Tuning an antibody against a phage tail assembly chaperone

The starting design is an antibody Fv that settles into no reliable position on its target, a phage tail assembly chaperone from Pseudoxanthomonas (the sequence may cover just one domain). All structures and binding outcomes here come from computation rather than measurement.

Target sequence: MRISDLHPGDRFKADVTIPLIGASPTTRTLTFRYRDKPALKLFVEKMEQLDDLQMVQEVVLGWDLEDEFTPENIRTFLDHVPEAALCILRTYMRESGLKVPANI

Starting design: VH: EVQLVESGGGLVKPGGSLKLSCAASGFTISSRSMSWVRQSPEKRLEWVAEVRRGLGAKYYPDTLTGRFTISRDNAKNTLYLEMTSLRSEDTAMYYCASRERQPEYWGQGTLVTVSA VL: DIVMTQSPSSLAVSVGEKVTMSCRSSQSVLFILLEKDYLAWFQQKPGQSPKMLIYWASNRHSGVPDRFTGSGSGTDFTLTISSVQAEDLAVYYCKQSYDEPTFGGGTKLEIK

Numbering runs sequentially along each chain. Antibody residues are marked VH or VL, and all others belong to the target. Each candidate is made from the best design so far, the incumbent, and compared with it.

What do VH Ser33→His, VH Gly54→Ser and VH Gly56→Asn do to a design with no dependable contacts yet? Computed binding goes up, and this candidate becomes the incumbent. VH His33 hydrogen-bonds to target Glu48, VH Ser54 grazes Asp51 and Asp52, and VH Asn56 has no steady partner. Replacing two flexible glycines may also steady their loop, but no single mutation can take the credit.

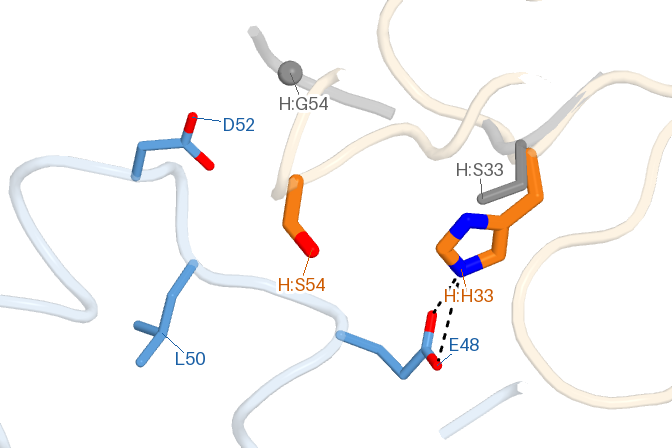
VH Gly54→Ser and VH Ser33→His, with the old binder laid onto the new pose, old side chains gray, new ones orange, and target Glu48, Leu50 and Asp52 blue. In every panel, a dashed line is a polar contact in that particular model; a bond that most other predictions lack is treated as absent in the text.

What about VH Arg101→Lys, VL Leu33→Arg and VL Ser97→Gln? VH Arg101 rests against target Glu48, VL Leu33 nestles among Lys37, Leu40, Lys41, Val44 and Leu98, and the backbone of VL Ser97 hydrogen-bonds to Asn103. Predicted affinity falls steeply, and no reliable pose remains. VL Arg33 is a plausible cause, since it brings positive charge to a greasy patch flanked by lysines.

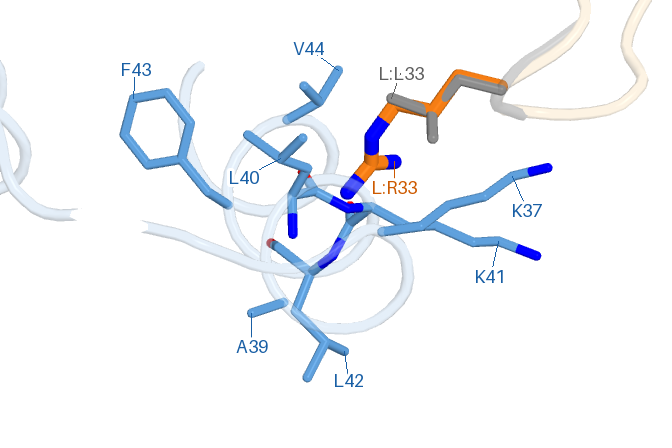
VL Leu33→Arg, laid onto the incumbent's pose beside target Lys37, Leu40, Lys41 and Val44.

How do VH Arg53→Tyr and VH Tyr59→Ser fare? The original arginine hydrogen-bonds to the target backbone at Glu48, Gln49 and Leu50, while VH Tyr59 leans on Leu86. The pair is predicted to be harmless but no improvement, so the incumbent stays. VH Tyr53 lies against the same stretch as the arginine, and VH Ser59 loses steady contact. The new packing may offset what is lost.

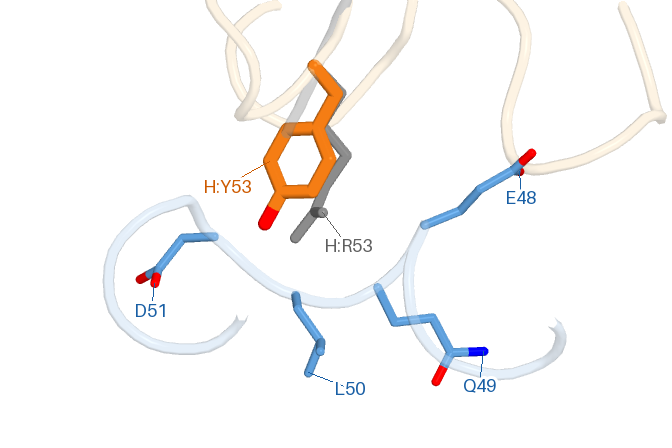
VH Arg53→Tyr beside target Glu48, Gln49, Leu50 and Asp51.

What follows from VH Leu55→Ile, VH Asn56→Thr and VL Leu33→Gln? VH Leu55 only brushes target Asp52, VH Asn56 has no steady partner, and VL Leu33 occupies the patch around Leu40 and Val44. Computed binding goes down sharply, and the pose becomes uncertain. Polar glutamine probably suits that patch poorly, though the VH mutations may contribute.

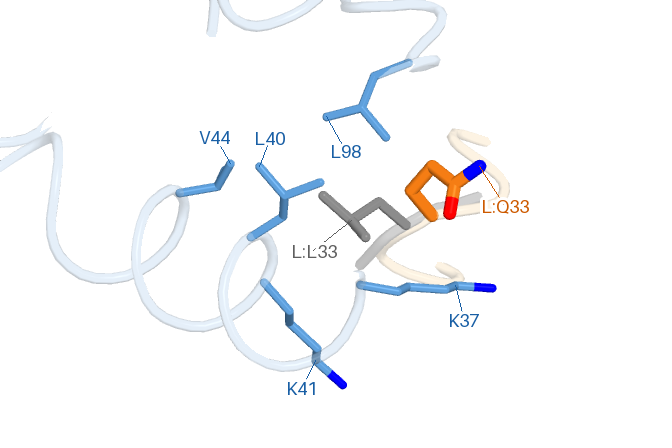
VL Leu33→Gln, laid onto the incumbent's pose beside target Leu40, Val44 and Leu98.

What does VL Leu33→Trp do alone, replacing the leucine that touches target Lys37, Leu40, Lys41, Val44 and Leu98? It is predicted to be very harmful, leaving no dependable pose. Tryptophan is hydrophobic too, so the likely problem is size and shape: its broad, rigid rings may not fit where leucine does.

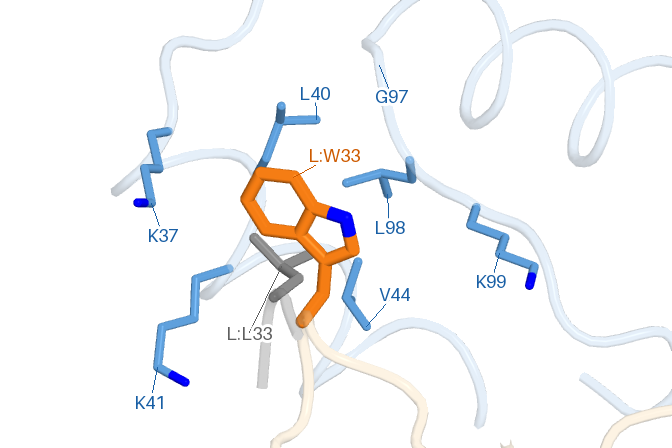
VL Leu33→Trp among target Lys37, Leu40, Lys41, Val44 and Leu98.

And VL Leu34→Ile, next door, where the leucine rests on target Val44? Predicted affinity holds about level, and the incumbent is kept. Isoleucine meets the same valine, suggesting that either branching pattern serves for a hydrophobic side chain of this size.

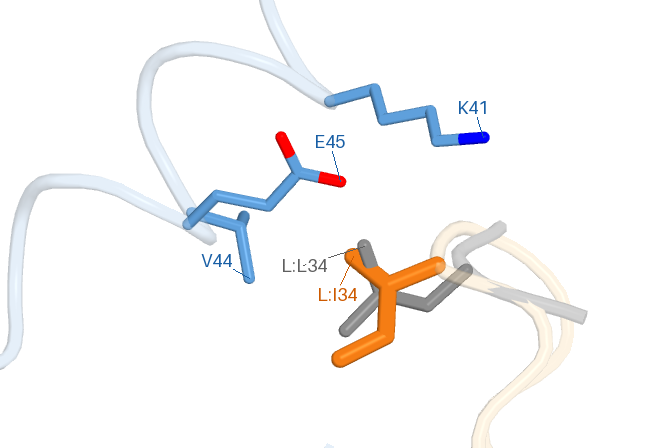
VL Leu34→Ile beside target Lys41, Val44 and Glu45.

What comes of VH Arg53→His, VH Ser54→Tyr and VL Phe31→Leu? VH Arg53 bonds to the target backbone from Glu48 to Leu50, VH Ser54 skims Asp51 and Asp52, and VL Phe31 lies against Pro101 and Ile104. Predicted affinity falls a long way, and the antibody can no longer be placed reliably. Lost reach at VH 53, added bulk at VH 54 or reduced packing at VL 31 could each play a part.

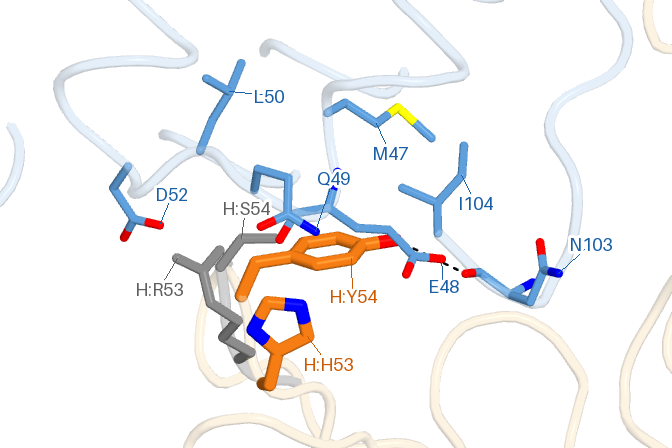
VH Ser54→Tyr and VH Arg53→His near target Glu48, Gln49, Leu50 and Asp52.

What happens with VL Phe31→Tyr and VL Glu100→Leu? The phenylalanine touches target Pro101 and Ile104, while the glutamate scarcely reaches Ala102. Computed binding goes up greatly, making this the new incumbent. VL Tyr31 rests against Lys99 and hydrogen-bonds to its backbone, and VL Leu100 covers Ala102 and Asn103. Leucine plausibly suits that small, uncharged surface better than glutamate, although neither mutation is tested alone.

The wider interface shifts as well. VH Glu50 gains a hydrogen bond to Asn103, and VH Arg52 gains a salt bridge with Glu48 and contact with Ile104. In exchange, VH Arg101 eases off Glu48, VL Ser97 loses its bond to Asn103, and VL Tyr98 leaves Pro101.

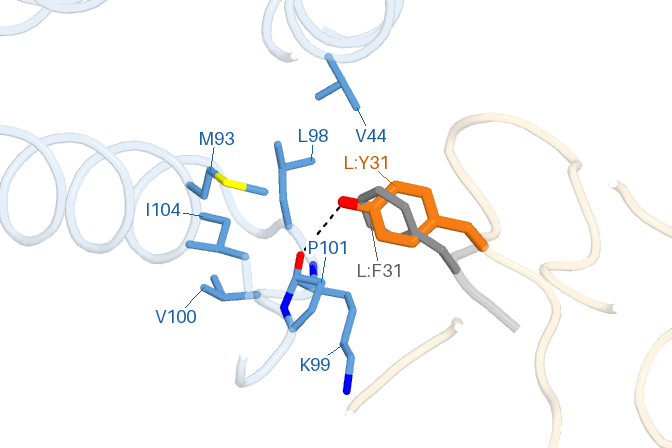
VL Phe31→Tyr near target Leu98, Lys99, Pro101 and Ile104.

How does the design respond to VH Arg52→Phe and VL Asp99→Gln? Besides pairing with target Glu48 and touching Ile104, VH Arg52 bonds to the backbone of Asn103 and Ile104. VL Asp99 forms a salt bridge with Lys99 and bonds to the backbone of Ala102. The combination is predicted to be severely harmful, and no trustworthy pose emerges. Neither replacement is charged, so losing the salt bridges is a likely reason.

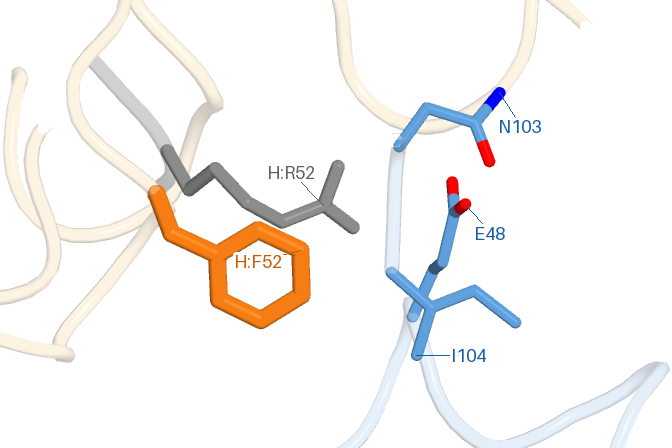
VH Arg52→Phe beside target Glu48, Asn103 and Ile104.

What is the effect of VH Asn56→Ala? In this incumbent, the asparagine touches target Pro82 and hydrogen-bonds to its backbone. Computed binding goes down. Alanine still touches the proline, but its methyl group cannot make the hydrogen bond, which probably explains the decline. VH Arg52 also loses its bond to the Asn103 backbone.

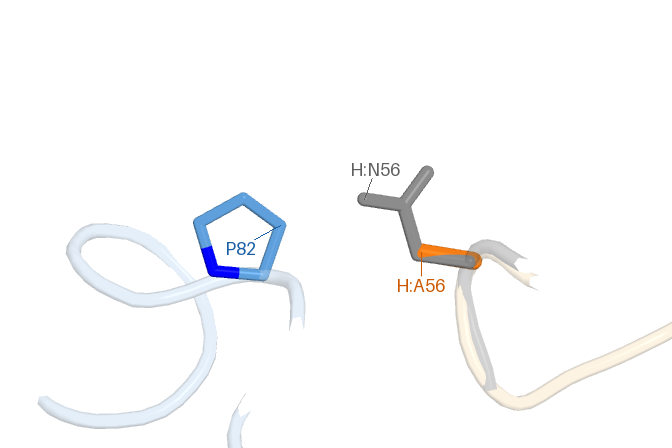
VH Asn56→Ala beside target Pro82.

What about VL Ile32→Glu, at a position with no steady target contact? Predicted affinity rises, and the mutation joins the incumbent. The glutamate finds no steady partner either, and VH Arg52 loses its bond to the Asn103 backbone here too, so that bond seems dispensable. The contacts do not explain this gain.

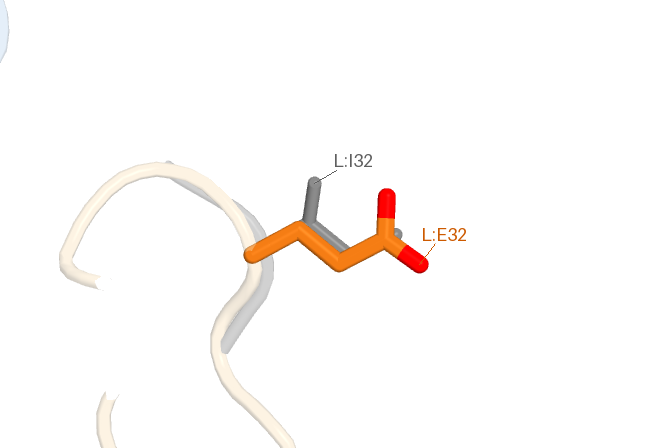
VL Ile32→Glu, with no target residue close enough to be drawn.

Where do VH His33→Asn, VH Arg101→Gly and VL Tyr31→Leu lead? VH His33 now only grazes target Glu48, VH Arg101 brushes Glu48 and Gln49, and VL Tyr31 holds Lys99. Computed binding goes down markedly. Both new VH residues still skim Glu48, but VL Leu31 has no steady contact. The bonds from VH Glu50 to Asn103 and VH Asn56 to Pro82 vanish, as does the packing of VH Tyr59 against Ile104. Lightly touching residues may therefore help position their neighbors.

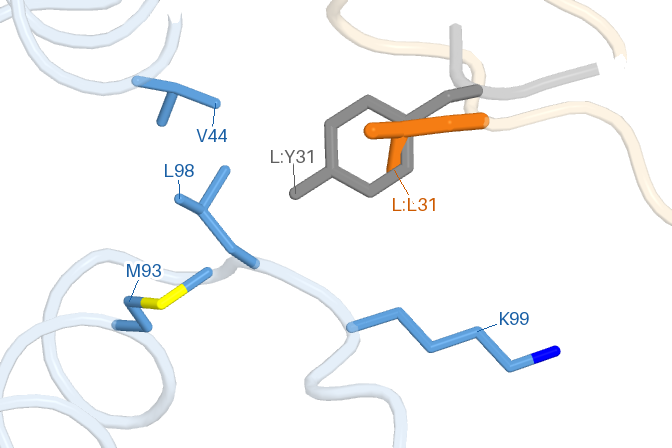
VL Tyr31→Leu near target Val44, Met93, Leu98 and Lys99.

What do VH Arg53→Tyr, VH Tyr59→Arg and VL Leu100→Asp do together? VH Arg53 bonds to the target backbone at Glu48 and Leu50. VH Tyr59 now lies along Ala102, Asn103 and Ile104, bonding to the backbone of the last, and VL Leu100 covers Ala102 and Asn103. Predicted affinity falls heavily.

VH Tyr53 and VL Asp100 make only glancing contacts, and VH Arg59 keeps just Ala102. VL Tyr31 and VL Tyr38 pick up packing on the target's C-terminal tail, but the links from VH Glu50 to Asn103, VH Arg52 to Glu48 and VL Leu33 to Leu40 break. Since VH Tyr53 was tolerated in an earlier background, the new charges beside the tail are the likelier cause.

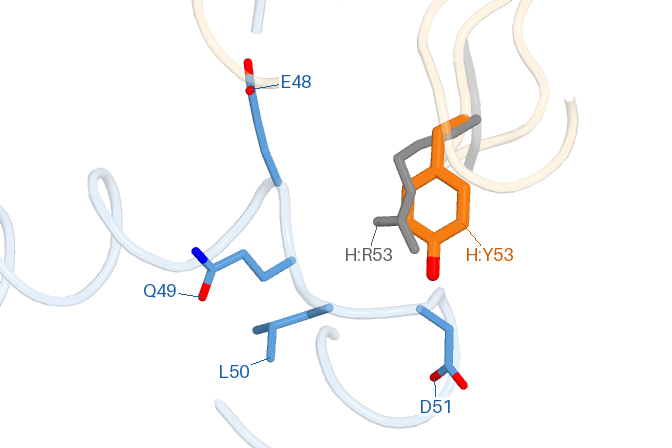
VH Arg53→Tyr near target Glu48, Gln49, Leu50 and Asp51.

How do VH His33→Ser, VH Arg52→His and VH Arg101→Gly turn out? VH Arg52 pairs with target Glu48 and rests on Ile104, while the other two touch the Glu48 area lightly. The set is predicted to be strongly harmful. VH His52 bonds to the Ile104 backbone but forms no salt bridge, VH Ser33 still grazes Glu48, and VH Gly101 loses contact. VH Asn56 also leaves Pro82, and VH Tyr59 stops packing against Ile104. Shorter, mostly neutral histidine is probably a poor substitute for arginine, though the other mutations may share the blame.

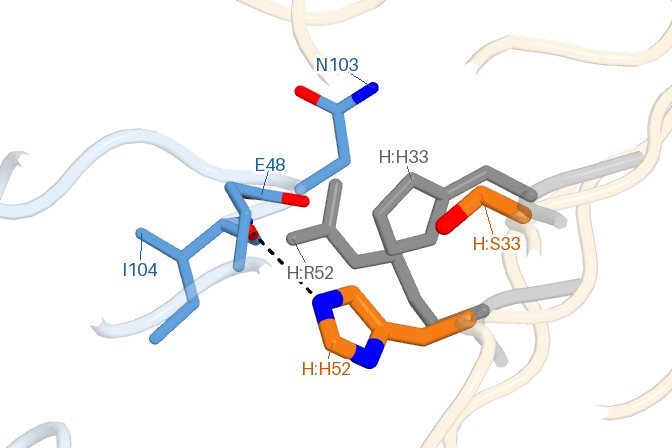
VH Arg52→His and VH His33→Ser beside target Glu48, Asn103 and Ile104.

What about VH Asn56→Trp and VL Tyr31→Glu? The old residues touch target Pro82 and Lys99 respectively, each bonding to the backbone. Computed binding goes down by a wide margin. VH Trp56 keeps the proline contact without the hydrogen bond, and VL Glu31 has no steady partner. The missing bond at VH 56 echoes the alanine result, and the added bulk or charge may cost more.

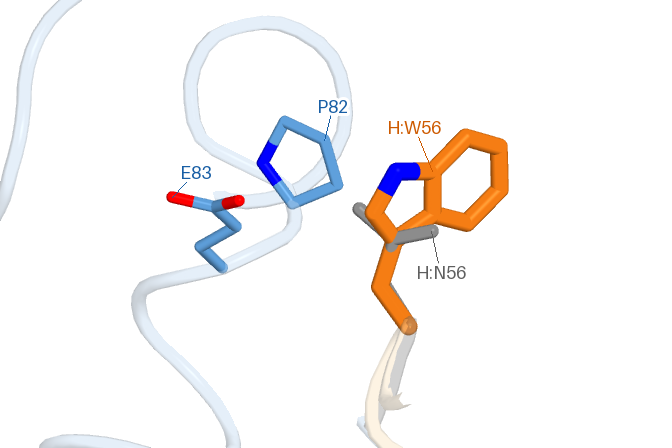
VH Asn56→Trp beside target Pro82 and Glu83.

What results from VH Leu55→Tyr, VH Asn56→Glu and VL Tyr31→Gly? VH Leu55 now sits against target Ala85, Leu86 and Leu89, with its backbone bonded to Asp52, while the other two hold Pro82 and Lys99. Predicted affinity falls drastically, with no convincing pose left. Tyrosine may crowd the helical patch, glutamate cannot donate a hydrogen bond as asparagine can, and glycine may loosen its loop, but these effects cannot be separated.

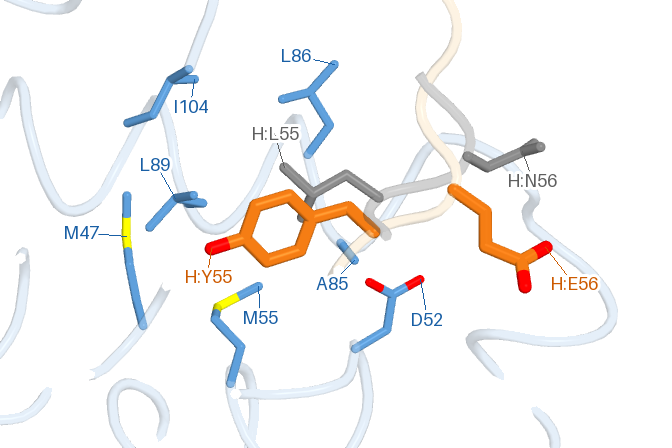
VH Leu55→Tyr and VH Asn56→Glu near target Asp52, Ala85, Leu86 and Leu89.

What does VL Tyr31→Ser do alone, replacing the ring that touches target Lys99 and bonds to its backbone? It is predicted to be harmless, though with no gain the incumbent stays. Serine makes no steady contact, VL Leu33 loses Leu98, and VH Arg53 gains a bond to the Gln49 backbone. The tyrosine's contacts thus appear dispensable, which hints that accompanying mutations mattered in the earlier candidates that changed this position.

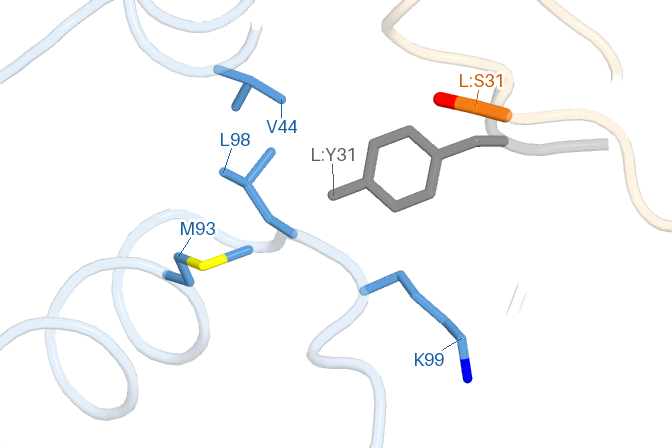
VL Tyr31→Ser near target Val44, Met93, Leu98 and Lys99.

How does VH Tyr59→Asp fare, where the ring lies along target Ala102 to Ile104 and bonds to the backbone? Computed binding goes down steeply. Aspartate makes no steady contact, and the links from VH Glu50 to Asn103, VH Arg52 to Glu48 and VH Asn56 to the Pro82 backbone are lost. VH Arg52 instead bonds to the Ala102 backbone, and VL Tyr31 meets Pro101. Serine was tolerated here alongside another mutation, but that was before the tyrosine engaged the tail. The ring probably matters more in the present arrangement, and negative charge may carry its own penalty.

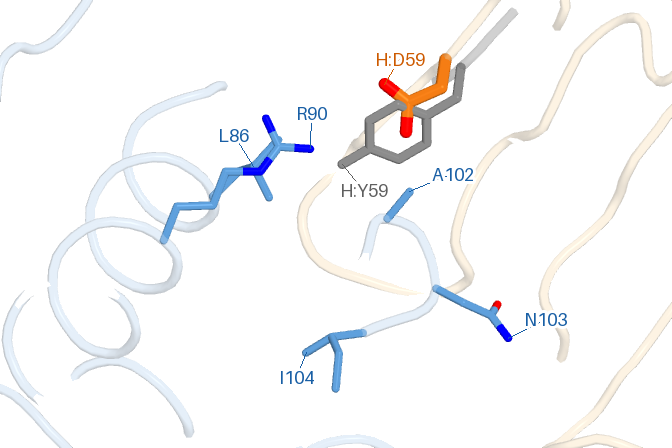
VH Tyr59→Asp near target Leu86, Arg90, Ala102, Asn103 and Ile104.

The best design overall carries VH Ser33→His, VH Gly54→Ser, VH Gly56→Asn, VL Phe31→Tyr, VL Ile32→Glu and VL Glu100→Leu. Its predicted binding is far better than that of the starting design, and its interface is modelled with confidence.

Final design: VH: EVQLVESGGGLVKPGGSLKLSCAASGFTISSRHMSWVRQSPEKRLEWVAEVRRSLNAKYYPDTLTGRFTISRDNAKNTLYLEMTSLRSEDTAMYYCASRERQPEYWGQGTLVTVSA VL: DIVMTQSPSSLAVSVGEKVTMSCRSSQSVLYELLEKDYLAWFQQKPGQSPKMLIYWASNRHSGVPDRFTGSGSGTDFTLTISSVQAEDLAVYYCKQSYDLPTFGGGTKLEIK

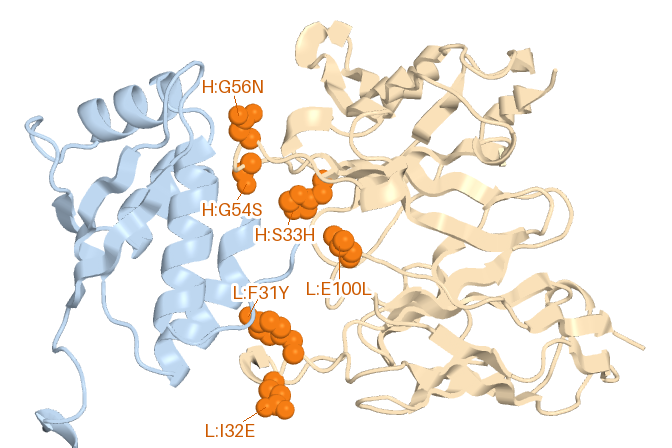
The whole final complex, with the target pale blue, the binder pale orange and the side chains that differ from the start as orange spheres.

Against this target, the predictions favor a binder that grips both the helices and the C-terminal tail. On the helices, they favor medium-sized hydrophobic side chains: leucine at VL 33 in the patch around Leu40 and Val44, leucine or isoleucine at VL 34, and probably leucine at VH 55 against Ala85, Leu86 and Leu89. Arginines at VH 52 and VH 99 pair with Glu48, though the latter is never varied, and VH Arg53 reaches the nearby backbone. At Pro82, the preference is for asparagine at VH 56, which can both pack and hydrogen-bond.

Along the tail, the predictions favor uncharged packing from VH Tyr59 and VL Leu100, supported by VH Glu50 bonding to Asn103 and VL Asp99 pairing with Lys99. VL 31 accepts serine as well as tyrosine, and glutamate is preferred to isoleucine at VL 32 for no visible reason. Single mutations argue against tryptophan at VL 33, alanine at VH 56 and aspartate at VH 59. Combined mutations warn, less specifically, against polar residues at VL 33, new charges where the tail packs, and giving up the salt bridges.